# Editing a helical minibinder against a SirA family protein

An arginine, long, flexible and positively charged, projects from a helix of the target, a SirA family protein from Bacillota. Its hydrocarbon stem offers a surface for packing, and its tip a partner for acidic side chains. The binder is a helical miniprotein of 93 residues.

Target sequence: MKRIDTCGMSCPQPVLMTKKSLEENPEGLDIIVDNNTAKGNVERFLKSAGYKTAVREEDDTFLIEARK

Starting binder: QSFFARLFRNFLSPEAARELEAIMRGLIQHYVEEESEETLEEFKELLTRFMKYFILDENPSASEREVERFLERNREAIYREIERLIREARRRQ

In silico complex, binder last:
Amino acid sequence: MKRIDTCGMSCPQPVLMTKKSLEENPEGLDIIVDNNTAKGNVERFLKSAGYKTAVREEDDTFLIEARK
Amino acid sequence: QSFFARLFRNFLSPEAARELEAIMRGLIQHYVEEESEETLEEFKELLTRFMKYFILDENPSASEREVERFLERNREAIYREIERLIREARRRQ
Repeated sequence: MKRIDTCGMSCPQPVLMTKKSLEENPEGLDIIVDNNTAKGNVERFLKSAGYKTAVREEDDTFLIEARK
Repeated sequence: QSFFARLFRNFLSPEAARELEAIMRGLIQHYVEEESEETLEEFKELLTRFMKYFILDENPSASEREVERFLERNREAIYREIERLIREARRRQ
């Protein structure tokens, strides 16, 4: 599954990068975010776009797994 | 105050409404800049679903049905504002 890293990005860049990557990888995507705001907004976007999400916490980041 | 801050003042703090607006404007800018397979109608529906989930996360006392009903009652106004923001984004290209 393709993985993108949004660490260091501020609102709304993590959501935009996720959207752009899903256009190329509609089957699913893994997204690394480094703060709770990005985590919440990326998850909200994914659910609105029809994806199921699972989140894993790793050190100072979150890994969001988006699947149809 | 922006449209979204006024519309959602009973669901969102001013800070949350500003965050929602920033995300909405970013998504709209991307929609305008890229040749998307999404129709305008599909995009407006996506943005409206995003608003629902954003509100539910920010306001745990609101039920999903309550928020859905509110968005439905205001669909025309919301869609007009999305279209206005799209036109604004196109002028800046």

All structures here are computed, and every verdict on binding comes from a prediction of interface quality, not from an experiment.

That arginine is target R44. In the starting model, binder helix 3 runs along it and the neighboring F45, K47, S48 and A49, while binder helix 2 meets target C11, V15, L16, K19, K20, N41 and F45. Each mutant is made from, and compared with, the best design so far, called the template.

## E19→R, A22→V and I23→H

With E19→R, A22→V and I23→H, all in binder helix 2, the modelled interaction gets much weaker. No reliable pose emerges, so only the old contacts can guide interpretation. Binder E19 hydrogen-bonds to target N41, I23 packs against target C11 and N41, and A22 grazes target C11 and P12. Reversing a charge while placing a polar ring nearby may disrupt this patch. The starting design remains the template.

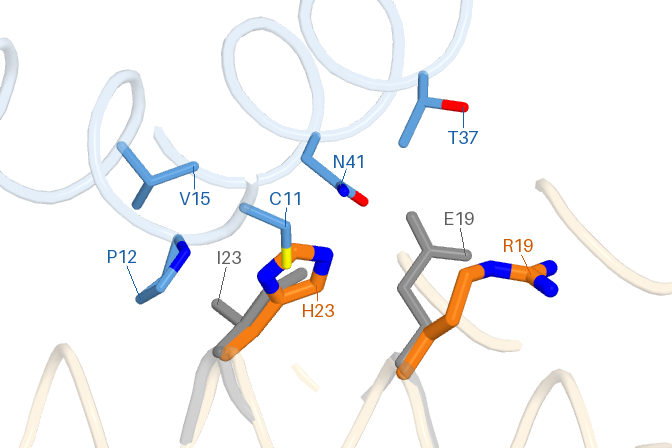
I23→H and E19→R laid onto the earlier pose near target C11, P12 and N41, with old side chains gray, new ones orange and target residues blue. Throughout, dashed lines are the polar contacts of just the one model drawn; a bond that most other predictions lack is treated as absent in the text.

## A22→H, H30→Y and S61→R

The calculation strongly favors A22→H, H30→Y and S61→R. Where alanine hardly reached the target's C11–P12 loop, binder H22 packs against both residues and hydrogen-bonds to the C11 backbone. Binder Y30 keeps the histidine's packing on target K19 and K20 and extends to E23, adding a hydrogen bond there. Loop residue 61 stays clear of the target, while the backbone of binder F50 gains a hydrogen bond to target S48.

Both new rings combine a packing face with a polar group, which plausibly suits these partly polar surfaces, though their contributions cannot be separated. All three edits enter the template.

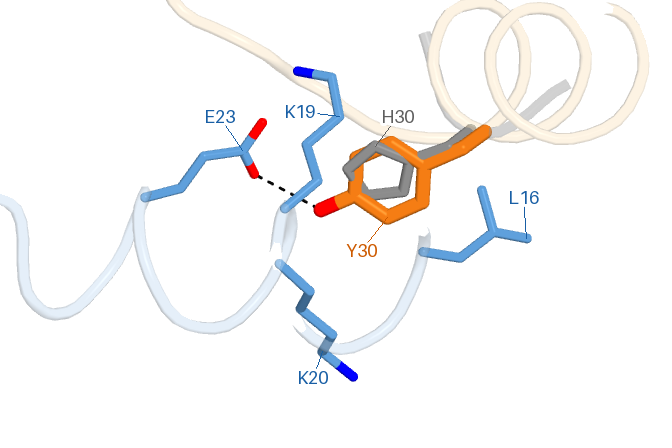
H30→Y beside target L16, K19, K20 and E23.

## Y53→N and R65→A

Pairing Y53→N with R65→A is predicted to be damaging. In helix 3, binder Y53 lies against target R44, K47 and S48. The smaller asparagine keeps R44, loses K47 and hydrogen-bonds to S48, trading broad aromatic coverage for a polar contact. Binder position 65, in helix 4, has no lasting target contact in either form. Neither edit is kept.

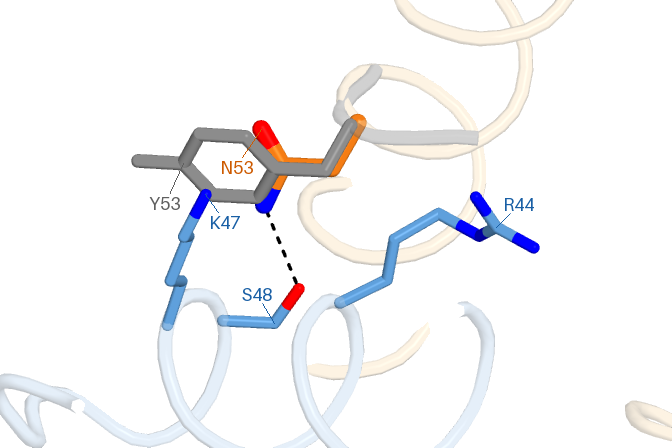
Y53→N with target R44, K47 and S48.

## F8→L and Y53→N

When F8→L accompanies Y53→N, the modelled interaction gets stronger. Binder N53 again hydrogen-bonds to target S48, but now packs against K47 instead of R44, and binder E58 loses its salt bridge to target R44. Position 8, in binder helix 1, is away from the interface.

The same asparagine thus appears in opposite outcomes, and the contacts do not explain why. The accompanying edits may act indirectly, through the binder's fold. L8 and N53 are carried forward.

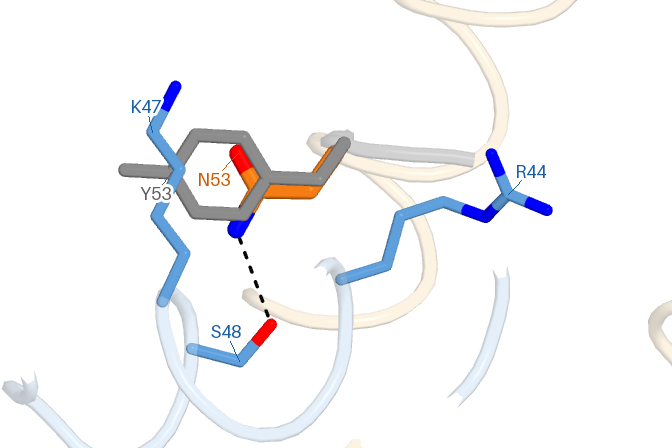
Y53→N in this mutant, alongside target R44, K47 and S48.

## R49→H and F50→L

R49→H and F50→L are heavily disfavored by the calculation, which finds no convincing placement for the binder. In the template, binder R49 packs on target S48 and hydrogen-bonds to its backbone, while binder F50 covers target R44 and F45. Histidine may lack the arginine's reach, and leucine the broad face of the ring. The template is unchanged.

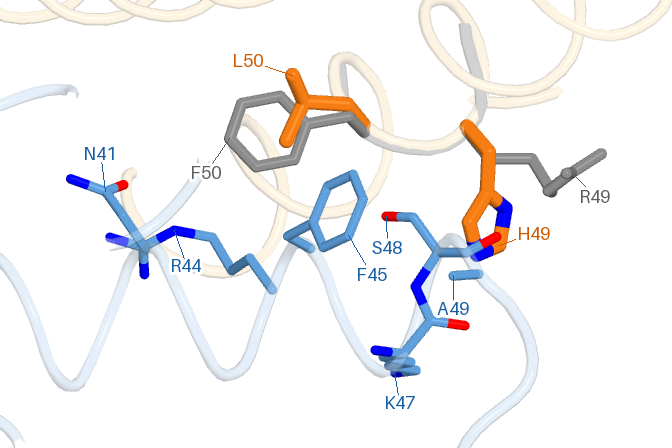
F50→L and R49→H laid onto the earlier pose by target R44, F45 and S48.

## E19→A, F43→M and F54→L

A much weaker modelled interaction follows E19→A, F43→M and F54→L. Alanine at binder position 19 cannot hydrogen-bond to target N41 and only brushes C11. In helix 3, M43 grazes target K19 as the phenylalanine did, and L54 still meets target R44. Binder I23 gains packing on target V15. The lost hydrogen bond is the clearest suspect, although leucine also removes an aromatic face from beside the arginine. These edits are dropped.

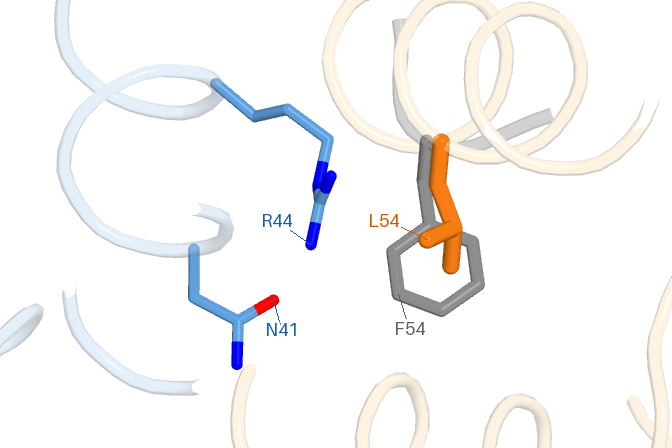
F54→L near target N41 and R44.

## L27→M and E38→D

Though chemically conservative, L27→M and E38→D are predicted to be very damaging. Binder L27, in helix 2, sits against the hydrophobic group of target V15, L16 and F45; methionine retains the first two but loses F45. In the binder's loop, D38 preserves the salt bridge to target K19 and, like E38, lies near the similarly charged target E23. Binder I23 loses target P12, while E58 regains its bridge to target R44. Leucine's branched shape may fill this patch better than a flexible, unbranched chain. The template stands.

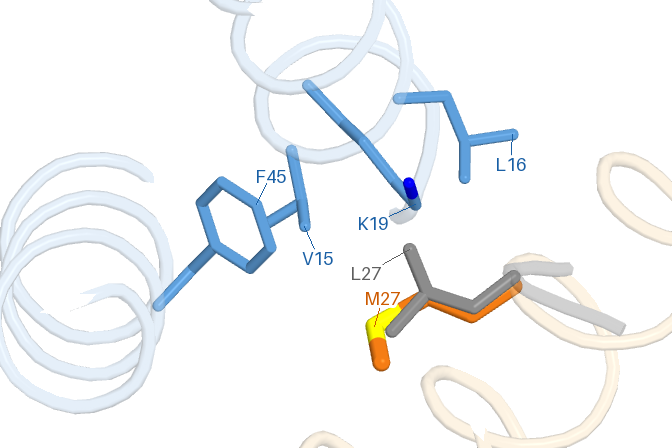
L27→M among target V15, L16, K19 and F45.

## E19→L, G26→L and Y30→H

The helix 2 edits E19→L, G26→L and Y30→H weaken the modelled interaction sharply, leaving the pose uncertain. Leucine cannot reproduce binder E19's hydrogen bond to target N41, and histidine at position 30 did not reach target E23 in the starting design. Binder G26 lies just within touch of target P12 and L16, so a bulky replacement could crowd them. None is adopted.

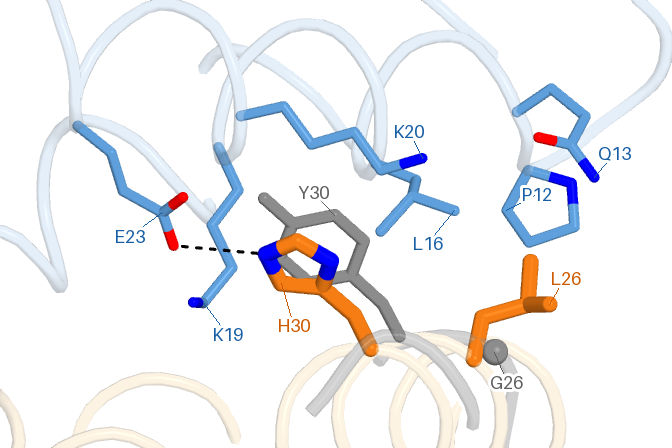
Y30→H and G26→L with target P12, L16, K19, K20 and E23.

## L27→Y, R49→V and F50→V

For L27→Y, R49→V and F50→V, the prediction is strongly unfavorable and gives no trustworthy complex. Tyrosine brings extra bulk and a hydroxyl to the position facing target V15, L16 and F45. The valines shorten the binder side chains that reach target R44, F45 and S48, and their β-branching suits a helix poorly. Either face of the binder could be responsible, and the template is retained.

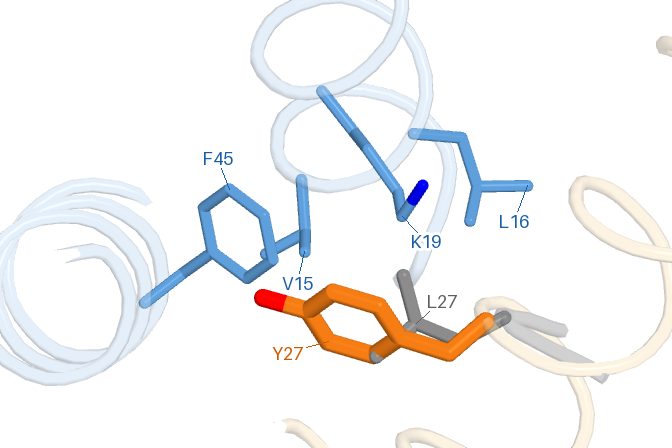
L27→Y laid onto the earlier pose by target V15, L16, K19 and F45.

## R49→Y, N53→H and F54→R

Combining R49→Y, N53→H and F54→R in helix 3 is predicted to do severe damage, and no dependable pose results. In the template, binder R49 and N53 both hydrogen-bond to target S48, a geometry that rigid rings may be unable to match. Replacing binder F54 with arginine also puts a positive charge where it could repel target R44. The mutant is set aside.

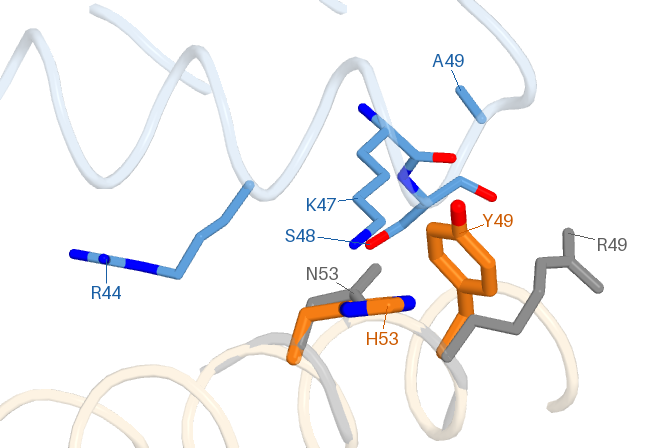
R49→Y and N53→H laid onto the earlier pose near target R44, K47, S48 and A49.

## H22→F and D57→A

Under H22→F and D57→A, the modelled interaction becomes far weaker. Binder F22 still packs against target C11 and P12, but cannot hydrogen-bond to the C11 backbone. In helix 3, A57 still touches target R44, but the salt bridge is gone. Each edit keeps a packing contact while removing a polar one, suggesting that at least one of these polar links matters. H22 and D57 stay.

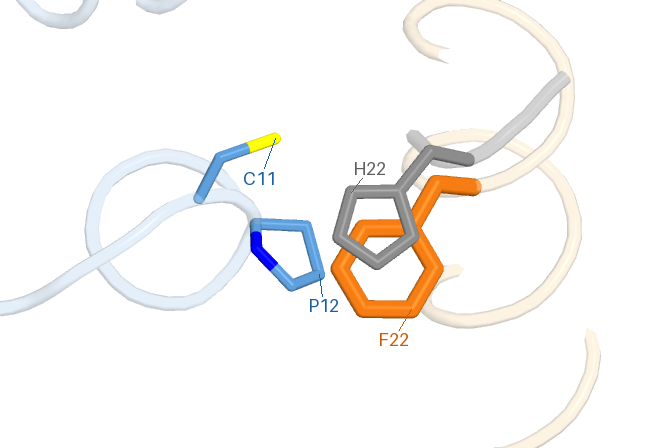
H22→F against target C11 and P12.

## Y30→E and A62→V

The calculation disfavors Y30→E with A62→V. Binder E30 packs on target L16 and K20, giving up the tyrosine's contacts with K19 and E23. Binder E34 gains a salt bridge to target K20, and loop position 62 remains off the interface. The likely cost is the loss of a ring that spans both lysines and bonds to the glutamate beyond. The template keeps Y30 and A62.

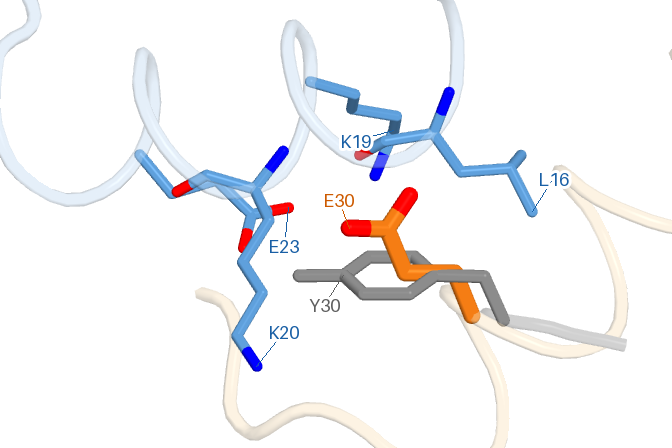
Y30→E facing target L16, K19, K20 and E23.

## E38→G, L46→F and F50→Y

E38→G, L46→F and F50→Y together are strongly disfavored by the calculation. Glycine removes the binder loop's salt bridge to target K19. In helix 3, F46 meets target F45, S48 and A49 just as leucine did. Binder Y50 packs on target R44, F45 and S48 and hydrogen-bonds to N41, but its backbone bond to S48 disappears. Binder L27 also loses target V15, and R49 its packing on target S48. The larger side chains may displace their neighbors, compounding the lost charge pair. Nothing is carried forward.

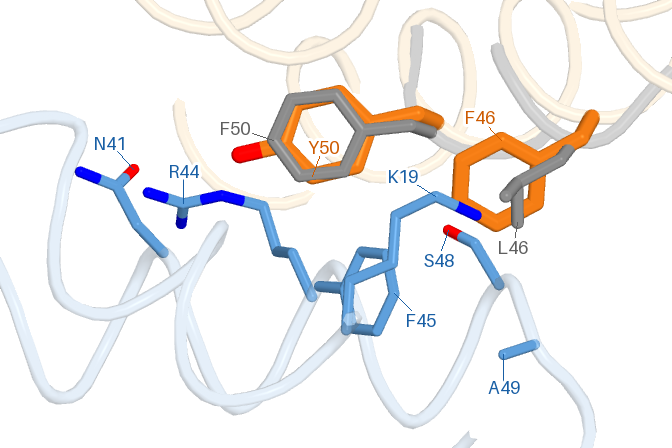
F50→Y and L46→F with target N41, R44, F45, S48 and A49.

## A16→D, I23→V and Y31→H

The set A16→D, I23→V and Y31→H, all in helix 2, is predicted to be advantageous. Only position 23 makes steady contact: isoleucine packs on target C11, P12 and N41, whereas valine packs on V15. Binder F50 now reaches target N41, E58 recovers its salt bridge to target R44, and E38 is no longer close to the like charge of target E23. The smaller side chain may let the helices settle differently, although the other edits could contribute indirectly. This mutant becomes the template.

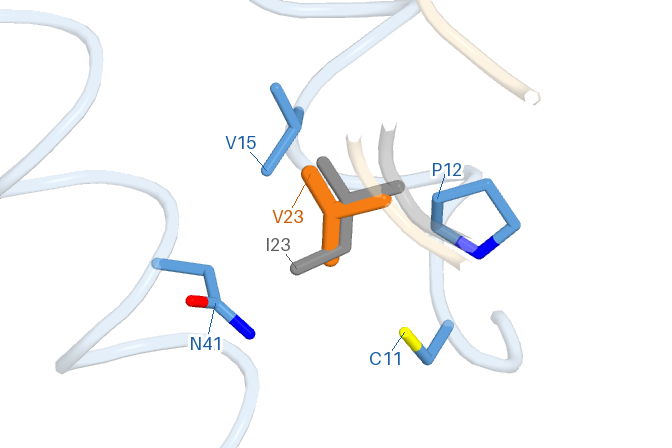
I23→V among target C11, P12, V15 and N41.

## L27→R, F54→Y and E58→F

Introducing L27→R, F54→Y and E58→F greatly weakens the modelled interaction, and the binder cannot be placed with confidence. Arginine would bring a charge onto hydrophobic target V15, L16 and F45, near the positive K19. In helix 3, F58 cannot form a salt bridge with target R44, and Y54 adds a hydroxyl beside it. The charge at position 27 is a plausible cause, but is not isolated. The template does not change.

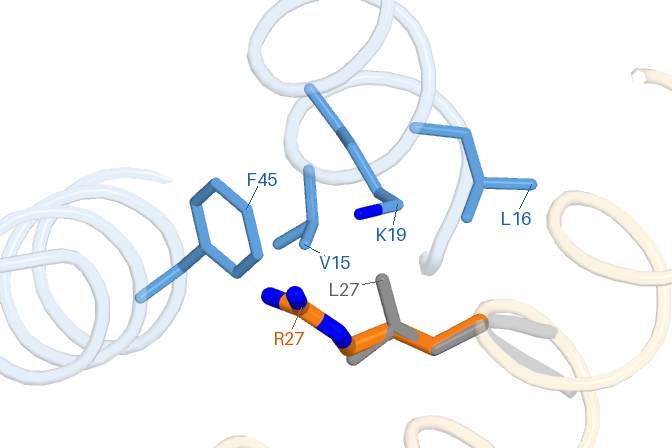
L27→R laid onto the earlier pose by target V15, L16, K19 and F45.

## Y30→D and L46→I

With Y30→D and L46→I, the modelled interaction gets weaker. Binder D30 forms salt bridges to target K19 and K20, but sits near the negative E23, to which tyrosine donated a hydrogen bond. Binder I46 keeps target S48 while losing F45 and A49. Binder E38 loses its bridge to target K19, and F50 and N53 lose their hydrogen bonds to target S48. The new charge pairs apparently cannot repay these losses, and both edits are discarded.

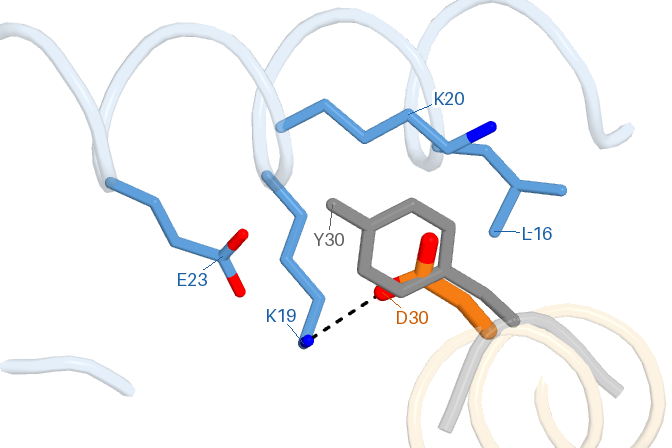
Y30→D beside target K19, K20 and E23.

## E19→N and E58→Y

The prediction goes against E19→N and E58→Y. Although asparagine can form hydrogen bonds, binder N19 makes no lasting contact, perhaps because it is too short to reach target N41. Binder Y58 only skims target R44, where glutamate formed a salt bridge. Binder F50 loses target N41, and E38 again approaches target E23. Both glutamates stay in the template.

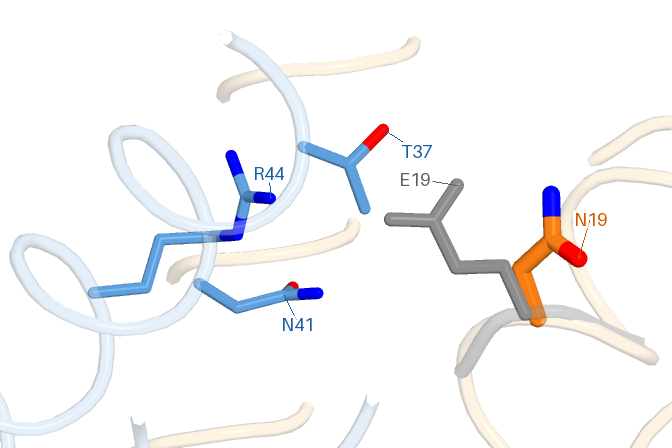
E19→N near target T37, N41 and R44.

## What the target asks of a binder

The best design carries F8→L, A16→D, A22→H, I23→V, H30→Y, Y31→H, Y53→N and S61→R. Its interface is confidently modelled and predicted to be much stronger than that of the start.

Final binder: QSFFARLLRNFLSPEDARELEHVMRGLIQYHVEEESEETLEEFKELLTRFMKNFILDENPRASEREVERFLERNREAIYREIERLIREARRRQ

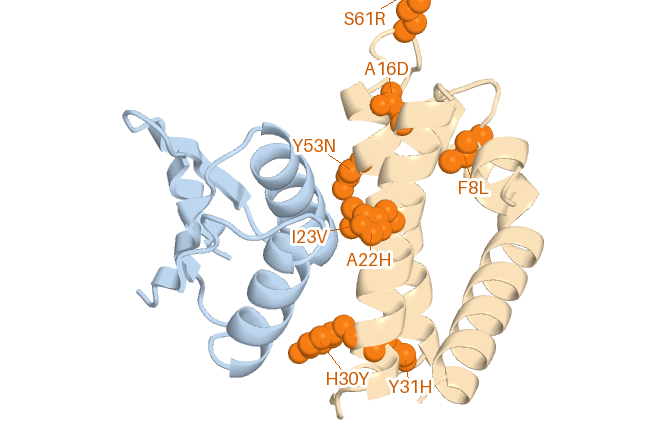
The final complex, with the target pale blue, the binder pale orange and side chains that differ from the start as orange spheres.

Because every mutant combines edits, the preferences at individual positions are inferences. On binder helix 2, the predictions favor compact aliphatic residues, V23 and L27, against the target's hydrophobic V15, L16 and F45. Around them, they favor side chains with the reach to make specific polar contacts: E19 to target N41, H22 to the target C11 backbone, and Y30 across target K19 and K20 to E23. The binder's loop supplies E38 to pair with target K19.

On helix 3, they favor leucine at 46 against target F45, S48 and A49, and phenylalanines at 50 and 54 against target R44, with acidic D57 nearby to meet its charge. Binder R49 and N53 provide hydrogen bonds to target S48, although the evidence for N53 is mixed, as is that for the salt bridge from binder E58.

The predictions caution against stripping polar groups from binder positions 19, 22 and 57, reshaping L27 or F50, crowding G26, and placing positive charge beside target R44. They also disfavor the mutants with an acid at position 30, where a tyrosine appears to suit the target's mixture of lysine stems and glutamate better than charge alone.